User: The target is the SOS response-associated peptidase YedK from Methanomassiliicoccales, possibly one domain of it. Where does this 63-residue minibinder sit?

Target: MCGRFSLGLVYGFSTRFGVPEVPELKPRYNIAPFQQVPVIVGGQAKSVRMMRWGLVPHWAKGEEFGLKLINVRSESALEKPMFKPLLNRQRCLVPATGFYEWQKQGPRKRPFHIRVKDQEYFAMAGIFDTWSKEGTDLVTFSILTTAANEAISPIHDRMPVILRPERESDWVSEEVLSADVLSELFQPLPSSSMDAYPVSDMVNDSRADHPDMVVPQRMQQATLF

Starting binder: QSTFVELLKRAYRILEEDDERGKGFYGEDNEEVKRFIENLLEEEADRGDEEAREFLRYIRRRQ

Computed backbone of the complex, before any changes:
């Protein structure tokens, strides 16, 4: 499950994504489910909306439903009636500077921060819905996942669907995309595009937020000889 | 006005009911989602949340 990511930059965000400036954008190094996140939607022009991570469909009985849907598997999403309307008309970009996965090492898990080479920012593919209760709207999203490429599979068997920059506008267009186009967009990025490195377990605390969380952990032991 | 721990507990119970009926309604692996929720409850318990600690005892007794 892809359950943590970073958006550790502010500089160049609006230019990179072709959106208006976001005046209260702050660096975030440990974004977790149920948090408000800047997300890009289409329309007449691309724009930023704050959405909560964890999809709550409009028909859900309670907001806790969102904990079931922090991710949606792209391989089966088109076949599911609950996701097909969202894939048709309610697609979003989820901006990131990296994502985290935990590698199982016996009884322990080692966190890795994973970036796209030569891209300070990248966009994960998302779907969103608006849930309304007692006159209040809650807008939420889920991140689409795919099978891990060979760079990620030693760490975890899933990865987010990451869009190439030239395909981002297609993803958030108002057009209904064919199944063939969606299947192409859902392909994992090539392994050669990925940069994964271990980080400290500081990131394990989902309420902590610190720039050192994205710093590579160096495996140096001083030899006292 | 629910606390985050209350939301975690409710989500977990929905997944338990889904498993008891043998459905897998969403086509996802409920065990992976349950484990994710357990990890979030463990974080809250480590911060001293007693409801999270009690619910983790409930979960572990059923495993």
């Amino acid at each position: 499950m892809c359950g943590r990511f970073s958006l550790g930059l502010v500089y160049g965000f609006s230019t990179r994504f072709g959106v208006p400036e976001v005046p209260e954008l702050k660096p975030r190094y440990n974004i977790a489910p149920f948090q408000q996140v800047p997300v890009i939607v289409g329309g007449q022009a691309k724009s930023v909306r704050m959405m909560r991570w964890g999809l709550v469909p409009h028909w859900a009985k309670g907001e806790e439903f969102g904990l079931k849907l922090i991710n949606v598997r792209s391989e089966s999403a088109l076949e599911k009636p609950m996701f097909k309307p969202l894939l048709n008309r309610q697609r979003c970009l989820v901006p990131a500077t990296g994502f985290y996965e935990w590698q199982k090492q016996g009884p322990r898990k080692r966190p890795f921060h994973i970036r796209v080479k030569d891209q300070e920012y990248f966009a994960m593919a998302g779907i969103f819905d608006t849930w309304s209760k007692e006159g209040t709207d809650l807008v939420t999203f889920s991140i689409l996942t795919t099978a891990a490429n060979e760079a990620i599979s030693p760490i975890h068997d899933r990865m987010p669907v990451i869009l190439r920059p030239e395909r981002e506008s297609d993803w958030v267009s108002e057009e209904v995309l064919s199944a063939d186009v969606l299947s192409e967009l859902f392909q994992p990025l090539p392994s050669s595009s990925m940069d994964a490195y271990p980080v400290s377990d500081m990131v394990n605390d989902s309420r902590a937020d610190h720039p050192d969380m994205v710093v590579p952990q160096r495996m140096q032991q001083a030899t006292l000889f | 006005q629910s606390t985050f721990v209350e939301l975690l507990k409710r989500a977990y119970r929905i997944l338990e009911e889904d498993d008891e009926r043998g459905k897998g309604f969403y086509g996802e692996d409920n065990e992976e989602v349950k484990r994710f929720i357990e990890n979030l409850l463990e974080e809250e318990a480590d911060r001293g949340d007693e409801e999270a600690r009690e619910f983790l005892r409930y979960i572990r007794r059923r495993q």

Expert: The binder's first helix lies against target Phe34, Glu64, Leu67 and Lys68. A loop leads into its second helix, which covers target Met1, Pro33 and Ile70 and reaches the charged Arg4, Asp205 and Arg207. All structures and binding effects here are computed and would need experimental confirmation.

User: What happens with the binder edits Ala11Arg and Glu43Ala?

Expert: The predicted effect is strongly negative, with no reliable placement of the binder. Arginine may crowd target Leu67, where Ala11 rested, while removing Glu43 sacrifices a salt bridge to target Arg4 and hydrogen bonds to Ser206. Either edit could be responsible.

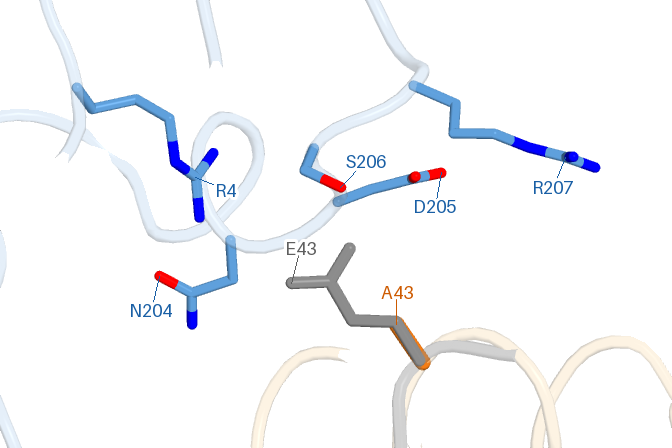
Glu43Ala is overlaid on the earlier pose, with the old side chain gray, the new one orange and target residues, including Arg4 and Ser206, blue. Dashes in these pictures mark polar contacts in a single prediction; only those that persist from model to model count as bonds in the text.

User: How about Phe4His with Phe36Trp?

Expert: This design is a much poorer predicted binder and has no dependable pose. Originally, Phe4 touches target Phe34, and Phe36 nestles against target Met1, Pro33 and Ile70. Histidine may be too polar, or tryptophan too bulky.

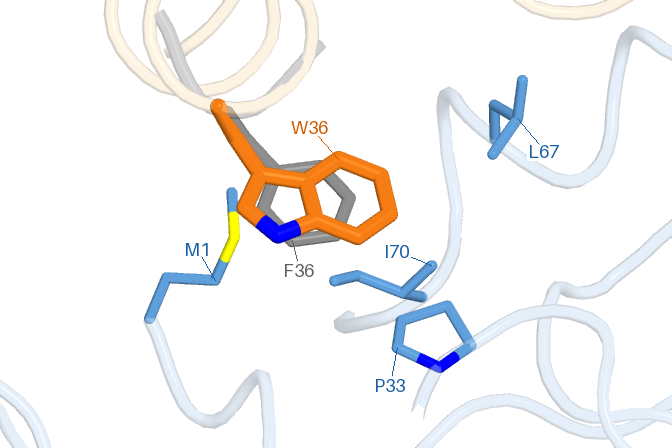
Phe36Trp is shown with target Met1, Pro33, Leu67 and Ile70.

User: And Phe36Leu alone?

Expert: The modelled interface deteriorates. Leucine keeps target Pro33 but loses Met1 and Ile70, suggesting that it is too small to span this nonpolar patch.

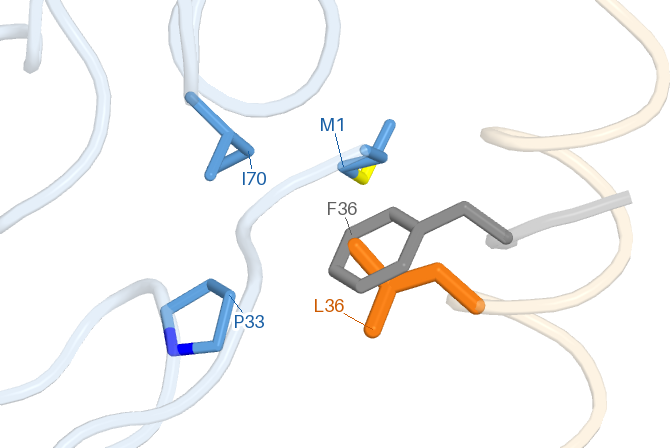
Phe36Leu appears beside target Met1, Pro33 and Ile70.

User: What does Phe36Trp do alongside Arg47Gln?

Expert: The pair is predicted to impair binding severely, leaving the binder's position uncertain. Glutamine cannot reproduce Arg47's salt bridge to target Asp205. Both designs with Trp36 fare badly, which hints at crowding, though neither isolates it.

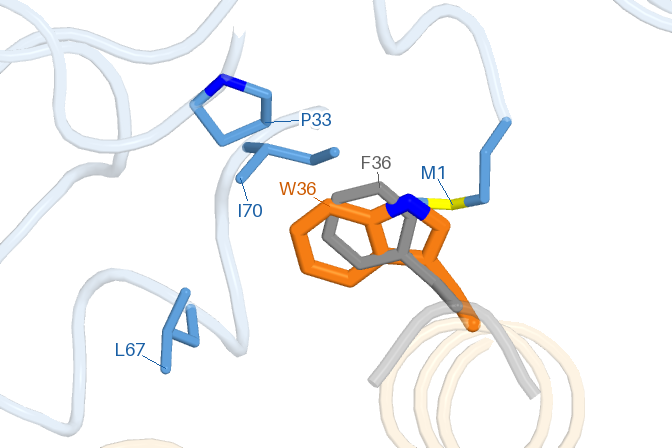
Target Met1, Pro33, Leu67 and Ile70 are drawn around Phe36Trp.

User: What about Glu32Phe, in the second helix?

Expert: The modelled interface deteriorates sharply, and no trustworthy pose emerges. Glu32 lay against target Met1 and hydrogen-bonded to its backbone. A phenyl ring cannot make that bond and probably fits poorly in this polar spot.

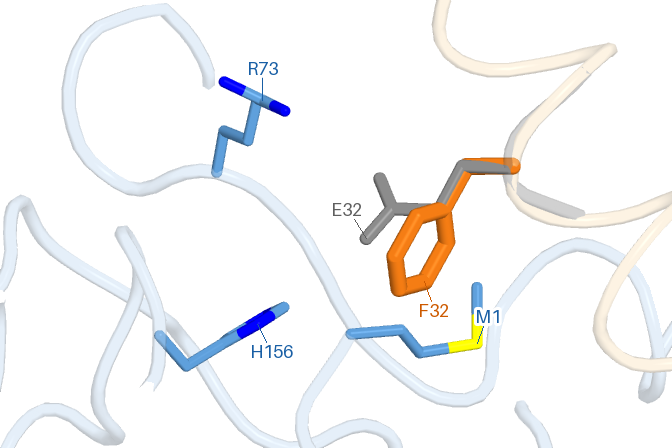
Glu32Phe is overlaid on the earlier pose near target Met1, Arg73 and His156.

User: How do Phe36Leu and Glu43Arg fare together?

Expert: Their predicted effect is strongly negative, without a settled binding position. Leu36 is already unfavorable alone. Reversing the charge at 43 plausibly adds repulsion from target Arg4, formerly its salt-bridge partner.

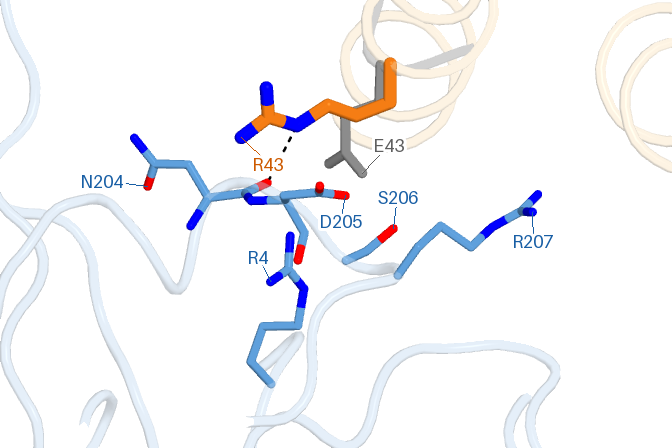
Glu43Arg is shown with target Arg4, Asp205, Ser206 and Arg207.

User: And Tyr26Pro with Arg47Trp?

Expert: This is a poorer predicted binder. In the loop, proline keeps target Met82 and exchanges Lys68 for Phe83. Trp47 rests against target Asp205 and Arg207 but cannot form the old salt bridge, and binder Glu43 loses its bond to the backbone of target Ser206. These polar losses may contribute.

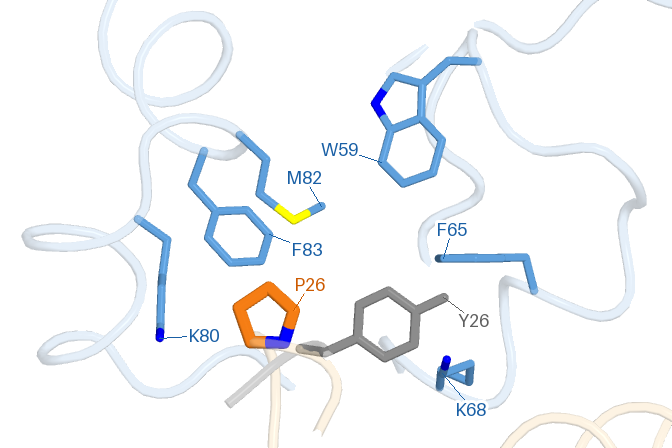
Tyr26Pro appears with target residues including Lys68, Met82 and Phe83.

User: What does Ala11Ser do in the first helix?

Expert: It is predicted to impair binding, so the starting design remains the current lead. Serine retains target Leu67 and adds a hydrogen bond to the backbone of Glu64, so the contacts do not explain the decline. Burying a hydroxyl may cost more than that bond returns.

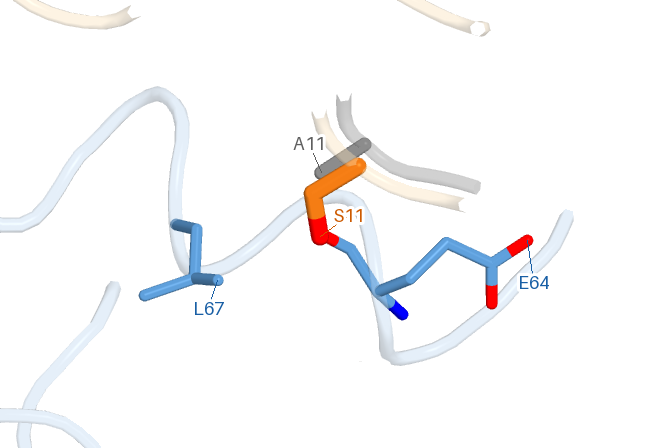
Ala11Ser is drawn beside target Glu64 and Leu67.

User: What about nearby Leu8Ile?

Expert: The modelled interface improves, making this the current lead. Both side chains touch target Leu67, so contacts offer no clear explanation, although isoleucine's different branching may fit more snugly.

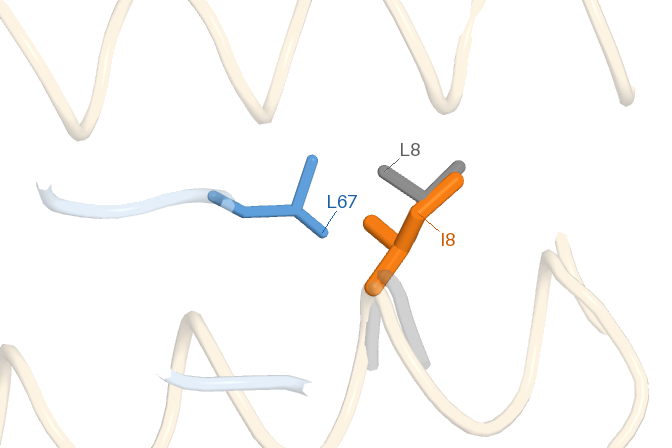
Leu8Ile is shown next to target Leu67.

User: How does that lead respond to Phe36Leu and Glu44Gln?

Expert: The predicted effect is negative. Leu36 touches target Pro33 and Ile70 but again misses Met1, and neutral Gln44 gives up the salt bridge to target Arg207. Binder Ile8 also loses target Leu67, and binder Arg47 its bridge to target Asp205. Both packing and charge pairing seem to suffer.

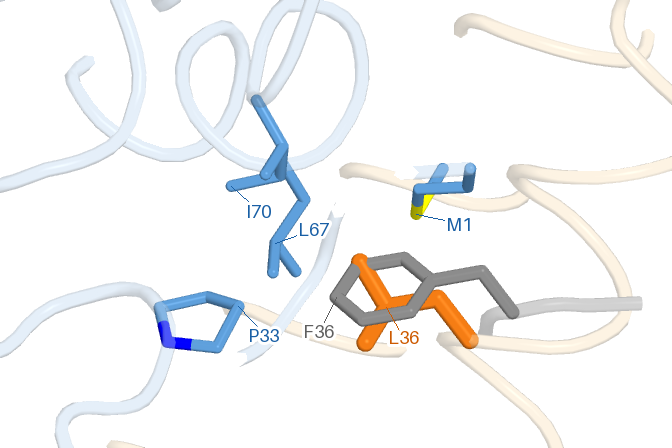
Phe36Leu appears among target Met1, Pro33, Leu67 and Ile70.

User: And Ile8Arg with Tyr26Phe?

Expert: The design is a far poorer predicted binder and cannot be placed reliably. Arginine brings a charge to where Ile8 met the nonpolar target Leu67, while Tyr26, which lay against target Phe65, loses its hydroxyl. Their effects cannot be separated.

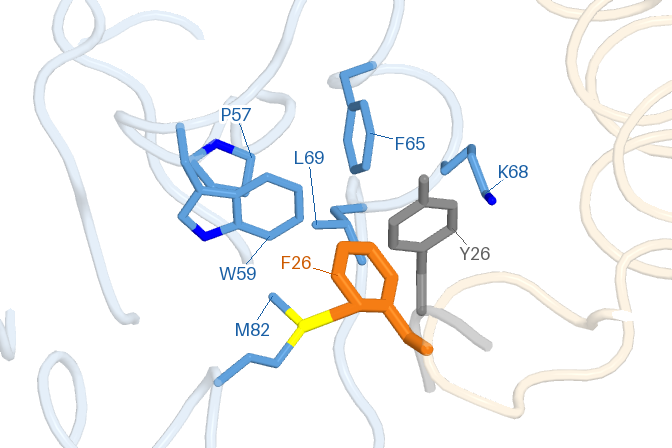
Tyr26Phe is drawn with target residues including Trp59, Phe65 and Met82.

User: What follows from Ile14Gln and Glu32Asp?

Expert: Together they are predicted to improve binding, and both join Ile8 in the current lead. Where Ile14 simply touched target Glu64, glutamine hydrogen-bonds to Glu64 and Lys68. The shorter Asp32 stays against target Met1, losing the backbone bond and a salt bridge to target Arg73, but also avoiding the like charge of target Asp157. New hydrogen bonds or reduced repulsion could explain the gain.

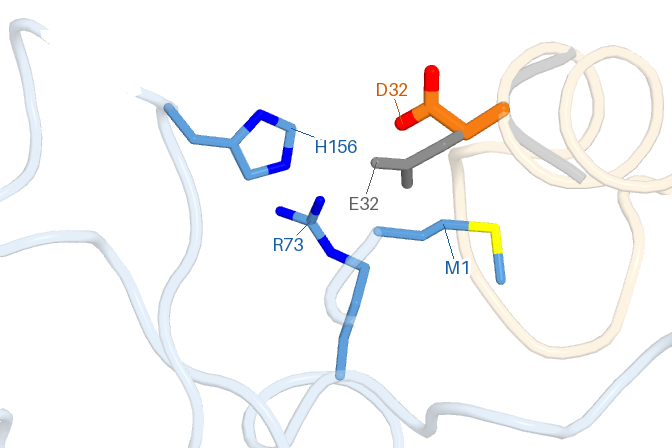
Glu32Asp is shown with target Met1, Arg73 and His156.

User: How about Phe4Met with Asp46Arg?

Expert: Predicted binding is essentially unchanged, and the current lead stays. Met4 keeps target Phe34 but drops the contact Phe4 had gained with target Leu67. Neither side chain at binder position 46 steadily engages the target.

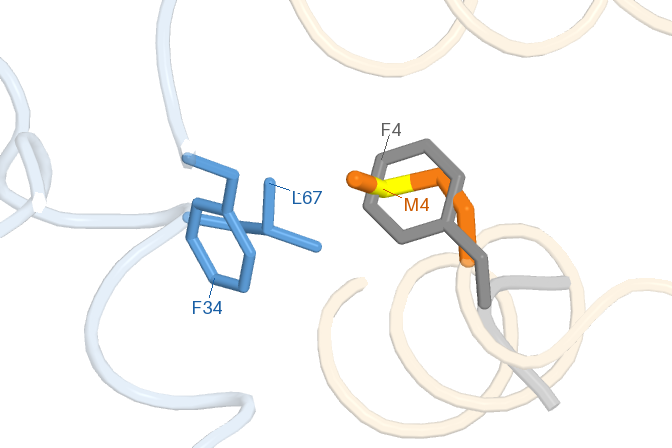
Phe4Met appears beside target Phe34 and Leu67.

User: And Phe4Met with Ile37Leu?

Expert: The predicted effect is positive, and both edits enter the current lead. Met4 again keeps only target Phe34, while position 37, in the second helix, just grazes target Leu67 before and after. The previous design hints that Leu37 matters, but nothing isolates it, and the contacts leave the gain unexplained.

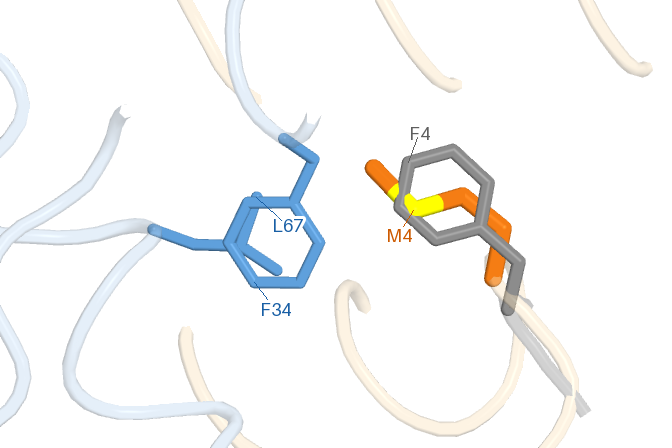
Target Phe34 and Leu67 are drawn with Phe4Met.

User: What do Ser2Pro and Tyr26Pro do?

Expert: The modelled interface holds about level, so neither is kept. Position 2 has no lasting target contact either way. Pro26 retains target Met82 but loses Phe65, while binder Phe25 picks up target Phe65, Lys68 and Leu69. That may offset the loop's losses, which include a backbone hydrogen bond to target Lys80.

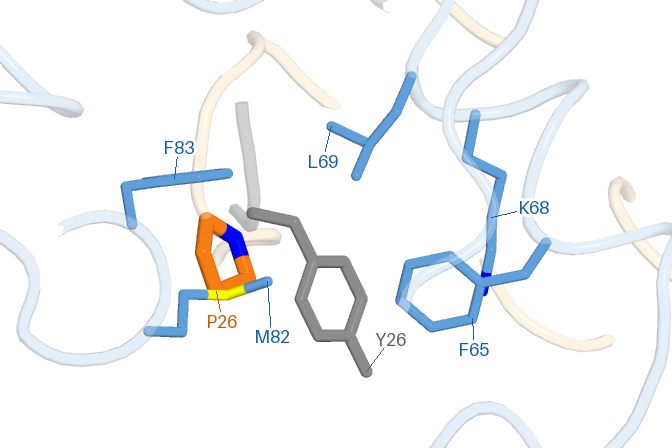
Tyr26Pro is shown with target Phe65, Lys68, Leu69, Met82 and Phe83.

User: Which design is best overall?

Expert: The one carrying Phe4Met, Leu8Ile, Ile14Gln, Glu32Asp and Ile37Leu is a far better predicted binder than the start. Its interface is modelled with confidence, and here Asp32 does form a salt bridge with target Arg73.

Final binder: QSTMVELIKRAYRQLEEDDERGKGFYGEDNEDVKRFLENLLEEEADRGDEEAREFLRYIRRRQ

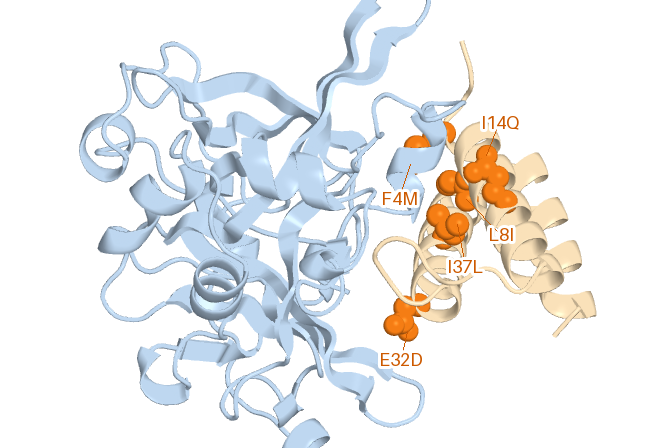
The whole complex shows the target in pale blue and the binder in pale orange, with side chains that differ from the start as orange spheres.

User: What does this target want from a binder?

Expert: The predictions favor a first helix with a nonpolar face: Met or Phe at 4 against target Phe34, and Ile8 and a small Ala11 against target Leu67. Beside them, binder Arg10 and Gln14 supply polar partners for target Glu64, with Gln14 also reaching target Lys68. In the loop, Tyr26 covers target Phe65 and Met82, and Glu28 pairs with target Arg73.

On the second helix, they favor an acidic residue at 32 and phenylalanine at 36, spanning target Met1, Pro33 and Ile70. Binder Glu43, Glu44 and Arg47 complement target Arg4, Arg207 and Asp205, respectively.

Single edits argue against Ser11, Phe32 and Leu36 in the binder. Paired edits caution, less conclusively, against Trp36, arginine at 8 or 11, and removing or reversing the charges at 43, 44 and 47.